# Side-chain substitutions in a nanobody against a DUF1349 protein

The starting design is a 125-residue nanobody that sits across several strands of its target, a DUF1349 domain-containing protein from Planctomycetia.

Target sequence: MSKPQRGGEPLELVGGPLGDLAFQWAGDRYHHQWRFAEQRASVSLLSVESDSETLWPLSPPLQQIHRQSFGDGREVIFGVGMAGRGHWSATFTLVPELKCWIVELACRAAVEPQDLVSTYRLQGQWTAAEEGAFRCDRGPSPLCVEAIGPGSTAELQADLLTIRPQQTAATATTQWAFRLRA

Starting nanobody: EVQLVESGGGLVQPGGSLTLSCAASGFTIRDYKTAWYRQAPGKKRELVAGIYLVDITFYMDSVKGRFTISRDNAKNSVYLQMNSLRAEDTAVYYCATVDLFSFGFLNGEGDVDLWGQGTLVTVSS

This is the structural model for those sequences.
């Protein structure tokens, strides 16, 4: 049974072929990164974080995280945090039997959010795949990222990947999600 | 009026099967993490299985391979299919939703937003 971690303490989940997910404290919140071991080229997704003055940050502001393990190799990291008038949560789930990470985000705010988004800077050769999905060849199998769940969308502009919910509203919980699949 | 209503409990022989249903009203079940808990006589309530936004499921070890949680968003309902039932599965089974912003998992009662009233499952010895 694990406890929530507060700032300063890093956390890393080793995902093997699915890459490693690391959280590092960056002032007032964690940033996180997936890294994939690859001899020919580096492949990574690095969260793009905003500063403490930004009311609607470029990524959910994760200020507390904790890890929980389940049987069969499932690992989950919960994160929560606040900015402006909003409260965010995130769940990062390693799902070995589906060869993926699942990330589920939520925001609850008393006012209409101006923008809700998860933003990643990608390293590697990323190209469009099917609608709402992007892929990176890294050897034996491609890495694929895609928005999932109702209403989530993903866009790639140069090396910036954004995942957004379709609709936002004041006093409601808005959710969005994506999958990182090997 | 926000509520969860369980049904499908009853008396069953060891090795038998039951399907429990949990119908949500007043809110959309898919917007919440949902779980089944159970409480055997004289024991604490414990997590049995959970289902998250994108149908990721979790099971306690003692029911894995025998129980299956599922969701039907059109019926605003969550189900627990219980197979190969044993006497130790006798309990009151509760459906529950979990606050997405609680700093915890489906393993603690303190993280539950809404409980159903429960449905009794008895596996006769």
């Amino acid at each position: 049974m694990s406890k929530p971690q507060r700032g300063g303490e890093p956390l890393e989940l080793v995902g093997g072929p699915l890459g490693d997910l690391a959280f590092q404290w960056a002032g007032d919140r964690y940033h996180h990164q997936w890294r994939f071991a690859e001899q020919r080229a580096s492949v990574s997704l690095l969260s793009v974080e905003s500063d403490s003055e930004t009311l609607w940050p470029l990524s959910p502001p994760l200020q507390q995280i904790h890890r929980q393990s389940f049987g069969d190799g499932r690992e989950v990291i919960f994160g929560v945090g606040m900015a402006g008038r909003g409260h965010w949560s995130a769940t990062f789930t390693l799902v070995p039997e589906l060869k993926c990470w699942i990330v589920e985000l939520a925001c609850r705010a008393a006012v209409e959010p101006q923008d809700l988004v998860s933003t990643y800077r990608l390293q590697g050769q990323w190209t469009a795949a099917e609608e709402g999905a992007f892929r990176c060849d890294r050897g034996p199998s491609p890495l694929c990222v895609e928005a999932i769940g109702p209403g989530s969308t993903a866009e790639l502009q140069a090396d910036l990947l954004t995942i957004r919910p379709q609709q936002t509203a004041a006093t409601a919980t808005t959710q969005w999600a994506f999958r990182l699949r090997a | 009026e926000v509520q969860l209503v369980e049904s499908g409990g009853g008396l069953v022989q060891p090795g038998g099967s039951l399907t429990l249903s949990c119908a949500a009203s007043g809110f959309t079940i898919r917007d919440y993490k949902t779980a089944w808990y159970r409480q055997a006589p004289g024991k604490k309530r414990e997590l049995v299985a959970g289902i998250y936004l994108v149908d990721i499921t979790f099971y306690m070890d003692s029911v894995k391979g025998r129980f299956t949680i599922s969701r039907d968003n059109a019926k605003n309902s969550v189900y627990l299919q219980m197979n190969s039932l044993r006497a130790e599965d006798t309990a009151v089974y509760y459906c529950a939703t979990v606050d997405l912003f609680s700093f915890g998992f489906l393993n603690g009662e303190g993280d539950v937003d809404l409980w159903g009233q429960g449905t009794l499952v008895t596996v006769s010895s």

Numbering is sequential along each chain and follows no antibody scheme. The nanobody's CDR2 lies against target T91, I102 and E104 and reaches to F70 and R74. Its CDR3 covers the area around target H66, F78, S89 and R108, while CDR1 meets target P150 and Q175.

Every binding verdict here comes from a prediction, so structures and outcomes alike are computed, not measured. All substitutions are in the nanobody, and each candidate is built on and compared with the reference, the best design up to that point.

## Candidate 1: R30->K

R30, in CDR1, rests against target P150. By the model's reckoning, the R30->K variant is about as good a binder as the reference, which stays in place. K30 finds no steady partner, while binder L53 gains contact with target E104. The P150 contact looks dispensable.

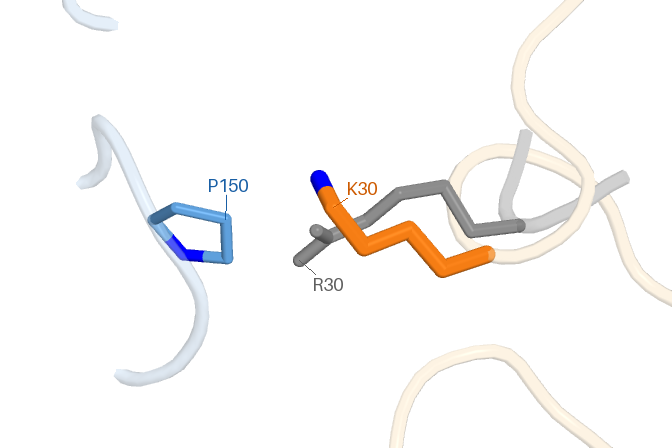
R30->K beside target P150, with the old side chain gray, the new one orange and target residues blue. Throughout, dashed lines are the polar contacts of just the one model drawn; some don't hold up in repeat predictions, and the text doesn't count them.

## Candidate 2: R30->L

The same arginine by target P150 now becomes an uncharged leucine. R30->L is predicted to be roughly neutral for binding and is not kept. The pose shifts and L30 meets target T173. CDR2 trades some packing, and hydrogen bonds from binder D31 and K33 disappear, so gains and losses may cancel.

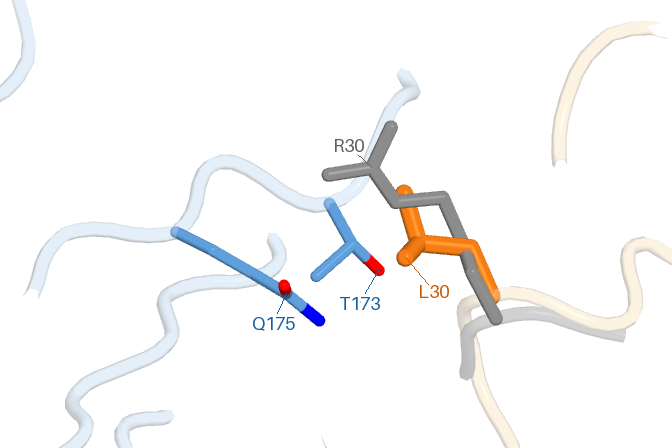
R30->L with target T173 and Q175, the old binder laid onto the new pose.

## Candidate 3: F101->D

F101, in CDR3, nestles among target H87, W88, S89, A106, C107, R108 and T173. If F101->D is engineered in, the target is expected to find the nanobody a far looser partner, so phenylalanine stays. The variant cannot be placed reliably. A short carboxylate probably covers little of the ring's site and is costly to strip of water.

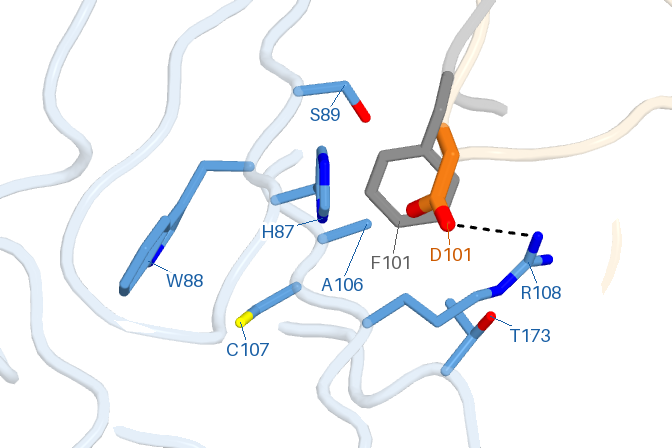
F101->D among target H87, W88, S89, A106 and R108.

## Candidate 4: F101->R

Arginine puts a long, positive side chain where the ring meets target H87, S89 and R108. In the F101->R variant, the modelled hold on the target is far weaker, and the reference stands. The pose is uncertain. Repulsion from target R108 may contribute, but since either charge fares badly, loss of the ring is the simpler inference.

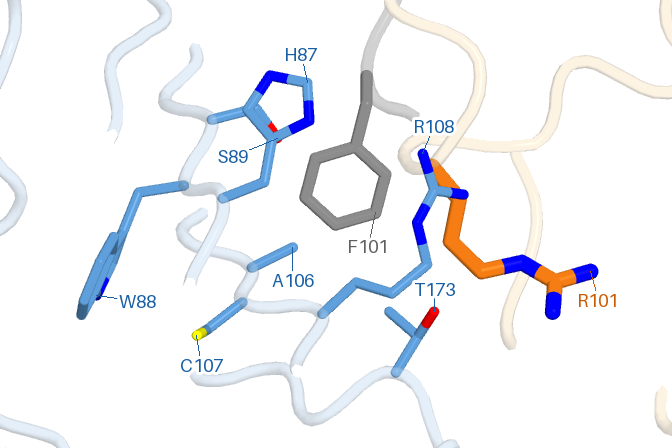
F101->R laid onto the earlier pose, near target H87, S89 and R108.

## Candidate 5: D31->T and F101->D

In CDR1, D31 has a backbone hydrogen bond with target Q175, while F101 lies by target W88 and A106. With D31->T and F101->D, the nanobody likely ranks far below the reference, and neither is kept. No dependable pose emerges. F101->D alone suffices for such a drop, so this says little about threonine.

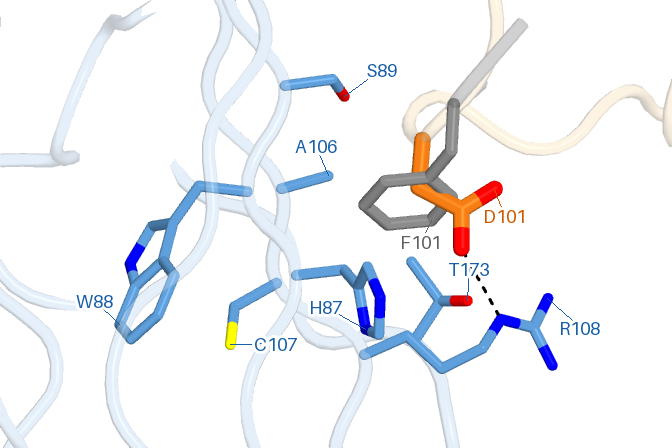
The F101->D substitution of this pair, with target W88, A106 and R108.

## Candidate 6: F103->P

F103, also in CDR3, leans on target H66 and F78. The model reckons the F103->P variant a stronger binder, and it becomes the reference.

P103 touches target P4 and makes a backbone hydrogen bond with target H66, while binder V54 loses contact with target I102. Proline is compact and restricts the backbone, so it may hold the loop in a shape that suits this surface.

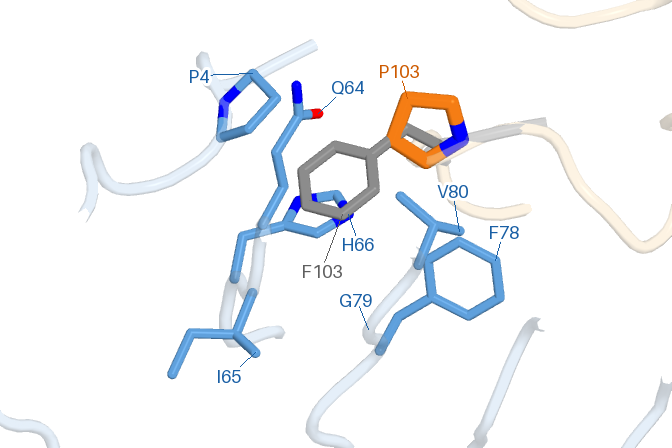
F103->P with target P4, Q64, H66, F78 and V80.

## Candidate 7: D111->F

D111 lies further along CDR3 and has no lasting contact with the target. Applied here, D111->F is predicted to be about neutral for binding, so aspartate stays. F111 finds no partner either, and a ring presumably adds little without a surface to cover.

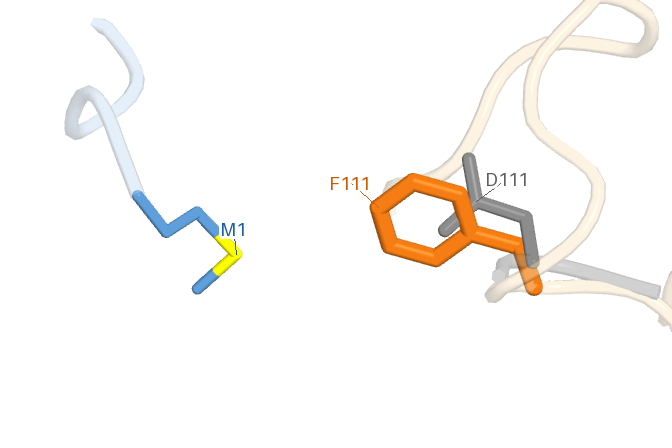
D111->F with target M1.

## Candidate 8: L53->I

L53, in CDR2, touches target E104 and Q175 and has a backbone hydrogen bond with E104. With L53->I built in, the target is predicted to find a looser partner, and leucine is retained.

I53 keeps only the Q175 contact. Isoleucine branches right beside the backbone, which may disturb the geometry needed to meet E104.

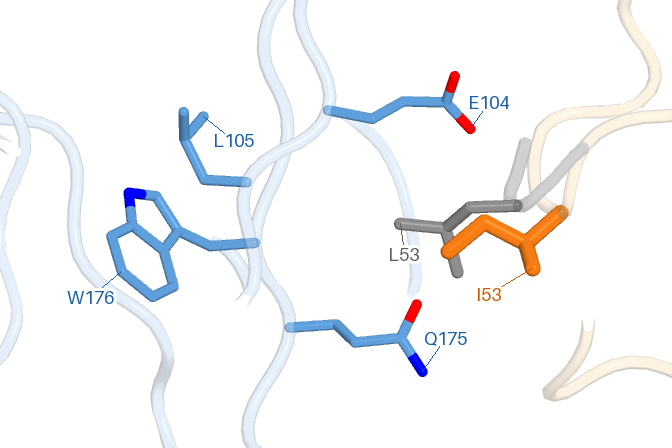
L53->I with target E104, L105, Q175 and W176.

## Candidate 9: V54->L

Next door, V54 contacts target E104 and I148 and has its own backbone hydrogen bond with E104. In the V54->L variant, the computed hold is essentially unchanged, and the reference stays. L54 reproduces those contacts, though binder F105 loses target V76. The extra carbon seems to buy nothing.

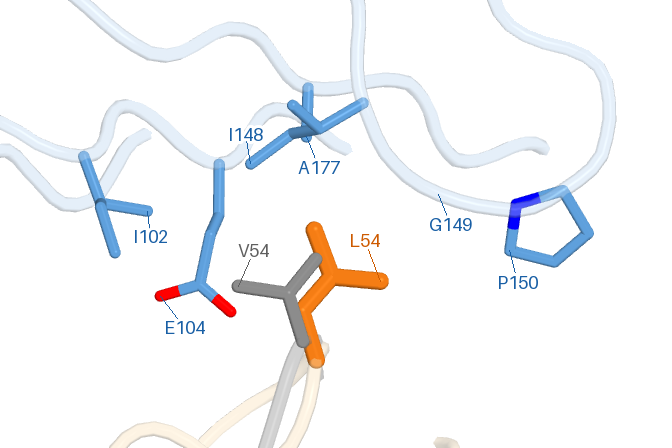
V54->L with target I102, E104 and I148.

## Candidate 10: F101->K

Lysine brings a flexible chain and a charged tip to the ring's site by target H87, S89 and A106. With F101->K, the nanobody likely ranks far below the reference, and the substitution is dropped. Its placement is unreliable, but a thin, charged chain is plausibly a poor stand-in for a broad nonpolar face.

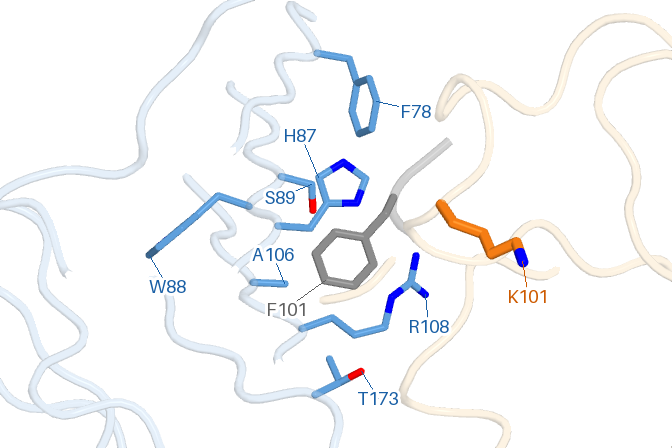
F101->K laid onto the earlier pose, near target F78, H87, S89 and R108.

## Candidate 11: R30->K and L53->Y

In this reference R30 only grazes target Q175, and L53 engages target E104 and Q175. By the model's reckoning, R30->K with L53->Y binds about as well as the reference, and neither is carried forward.

K30 remains marginal. Y53 keeps the backbone bond with E104 and lies against target Q175, W176 and A177, while binder K64 loses its packing against target D72. Although tyrosine is not tested alone, this suggests that position 53 tolerates bulk better than branching beside the backbone.

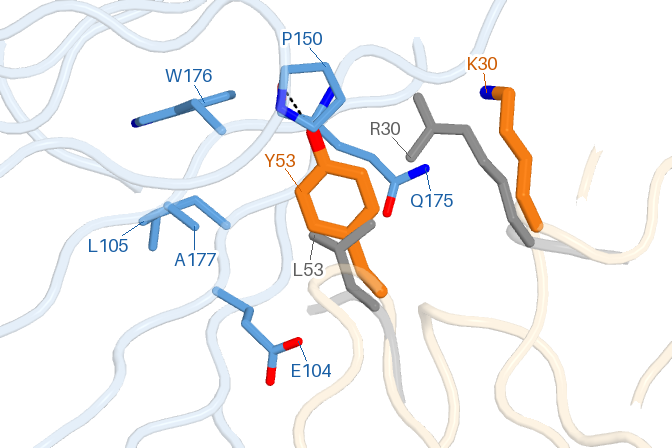
L53->Y and R30->K with target E104, P150, Q175, W176 and A177.

## Candidate 12: V54->I and F105->Y

V54 sits against target E104 and I148, and F105 in CDR3 spans target H66, R67, Q68, V76 and F78. Together, V54->I and F105->Y are predicted to benefit binding, and both enter the reference.

I54 keeps its E104 contacts but leaves I148. Y105 concentrates on H66, adding a hydrogen bond there. Binder Y52 gains a hydrogen bond to target Q68 and contact with target F78, and a backbone bond with E104 passes from binder L53 to D55. Better polar pairing may explain the gain, but neither substitution can be credited alone.

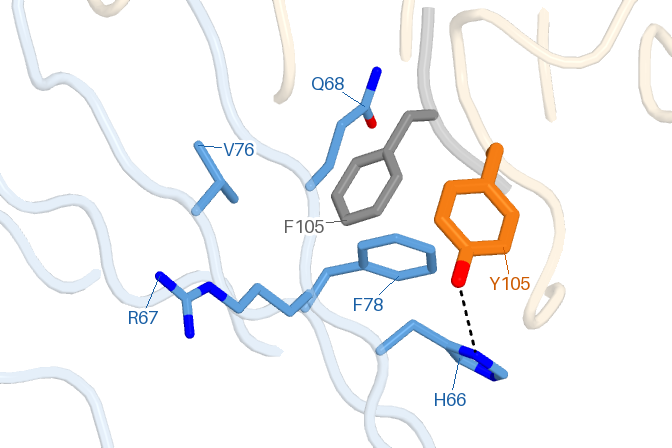
The F105->Y substitution of this pair, with target H66, Q68, V76 and F78.

## Candidate 13: P103->F

P103 now rests against target Q64, and this substitution restores the starting residue. If P103->F is engineered in, the target is expected to find a much looser partner, so proline stays.

The ring touches more of the target, namely P4, Q64, I65, H66 and V80. However, binder Y52 and D55 lose their hydrogen bonds and binder I56 leaves target T93, although binder L53 regains its backbone bond. The larger residue may seat CDR3 at the expense of CDR2.

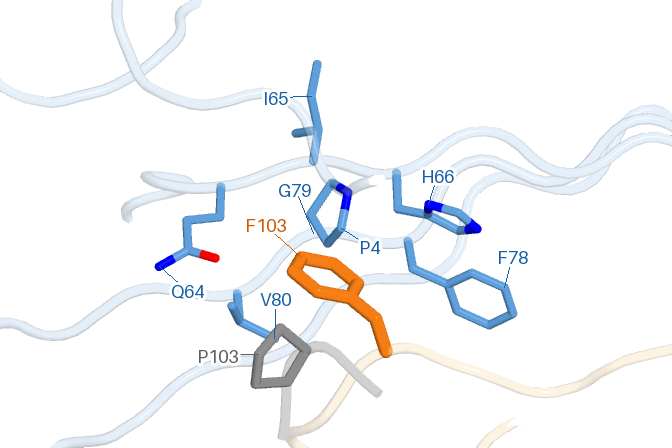
P103->F with target P4, Q64, I65, H66 and V80.

## Candidate 14: F101->V

Valine offers a smaller hydrophobic group where the ring meets target H87, W88 and A106. In the F101->V variant, the predicted hold is far weaker, and the reference is unchanged. There is no trustworthy pose to inspect. Since valine is uncharged, the result points to the ring's size and shape as what matters.

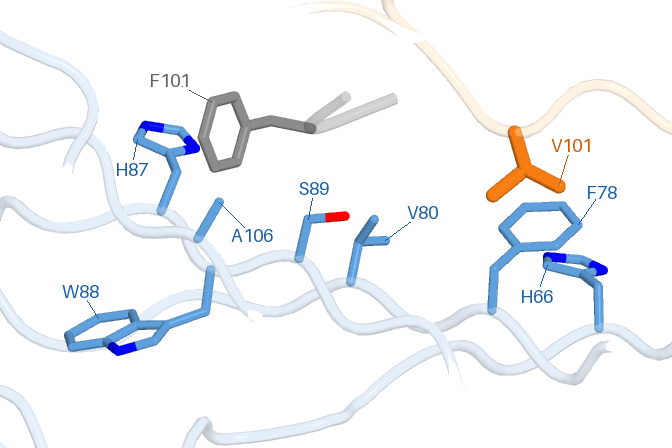
F101->V laid onto the earlier pose, near target F78, H87, S89 and A106.

## Candidate 15: N107->R

N107, in CDR3, lies against target Q68 and hydrogen-bonds to it. With N107->R, the nanobody likely ranks far below the reference, so asparagine remains.

R107 still touches Q68 but lacks the hydrogen bond, and binder Y52 loses both target Q68 and F78. Contacts gained elsewhere apparently do not compensate. A long, charged side chain may disrupt a polar cluster that a short amide fits.

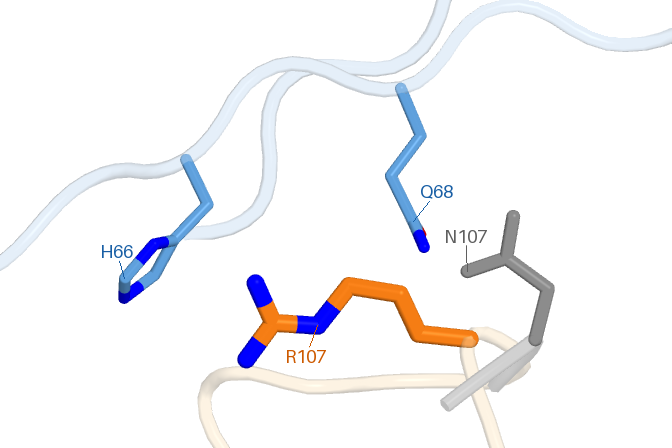
N107->R with target H66 and Q68.

## Candidate 16: Y32->H

Y32, in CDR1, has no consistent target partner. The model rates the Y32->H variant about as good a binder as the reference, and it is not adopted. H32 also stays unengaged. Binder R30 and D31 gain hydrogen bonds with target T173, with no evident benefit.

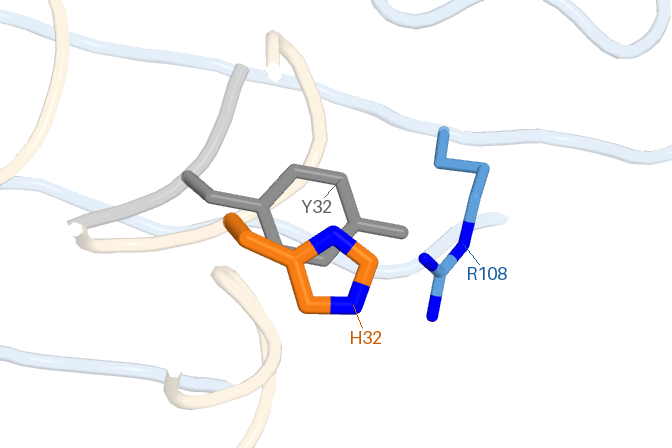
Y32->H with target R108.

## Candidate 17: L106->F

L106, in CDR3, just brushes target Q68. Applied to this nanobody, L106->F is predicted to be highly beneficial for binding, and the variant becomes the reference.

F106 makes a backbone hydrogen bond with Q68, binder L53 reaches target S89, and binder R30 and D31 bond to target T173. Those T173 bonds also appear with the neutral Y32->H, and the new ring shows no packing against the target, so the contacts do not fully explain the gain. The ring may help shape CDR3.

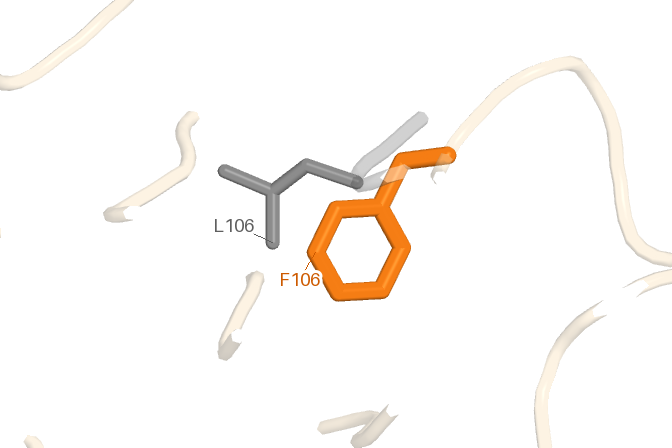
L106->F, with no target residue close enough to be drawn.

## Candidate 18: F58->I and F101->S

F58, in CDR2, covers target F70, R74, V76 and T93, while F101 occupies its site by target H87 and A106. With F58->I and F101->S built in, the target is predicted to find a far looser partner, and neither is kept. The complex cannot be modelled with confidence. Other results at position 101 make serine a likely cause, leaving the effect of F58->I unknown.

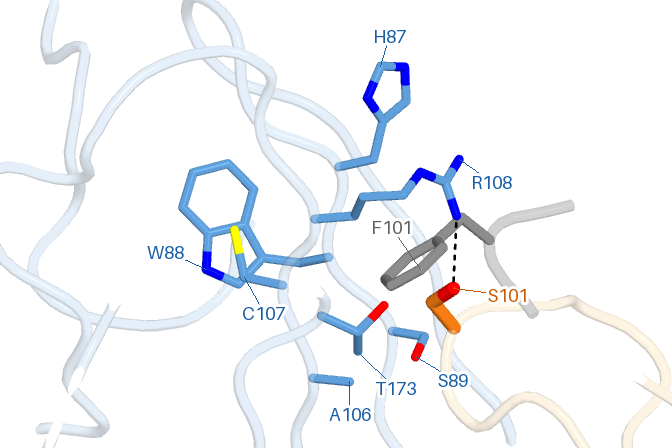
The F101->S substitution of this pair, with target H87, S89, A106 and R108.

## The resulting design

Candidate 17 is the best overall. It carries V54->I, F103->P, F105->Y and L106->F, and is predicted to bind far better than the start.

Final nanobody: EVQLVESGGGLVQPGGSLTLSCAASGFTIRDYKTAWYRQAPGKKRELVAGIYLIDITFYMDSVKGRFTISRDNAKNSVYLQMNSLRAEDTAVYYCATVDLFSPGYFNGEGDVDLWGQGTLVTVSS

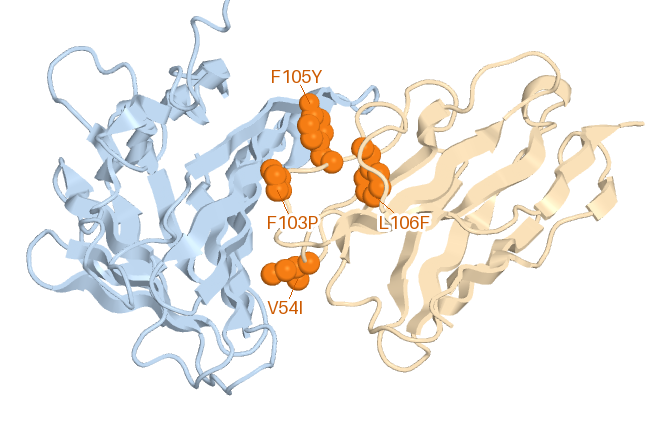
The final complex, with the target pale blue, the nanobody pale orange and side chains that differ from the start as orange spheres.

## What this target wants from a binder

The predictions favor phenylalanine at binder position 101, lying across the target strands that carry S89 and A106. Every replacement tried, charged or small, fares far worse. Elsewhere in CDR3 they favor proline over phenylalanine at 103, phenylalanine over leucine at 106, and asparagine over arginine at 107, although N107 has no steady contact in the final complex.

In CDR2, the favored design makes backbone hydrogen bonds with target E104 and sets binder Y52 and F58 against the surface around target F70. Leucine suits binder position 53, where isoleucine is best avoided. Binder I54 and Y105 are supported only as a pair. Binder D99 retains a salt bridge with target R108, though its importance is untested.

The substitutions tried at binder positions 30, 32 and 111 make little predicted difference. Overall, the predictions favor side chains that let CDR2 and CDR3 seat together, even over ones that touch more of the target themselves.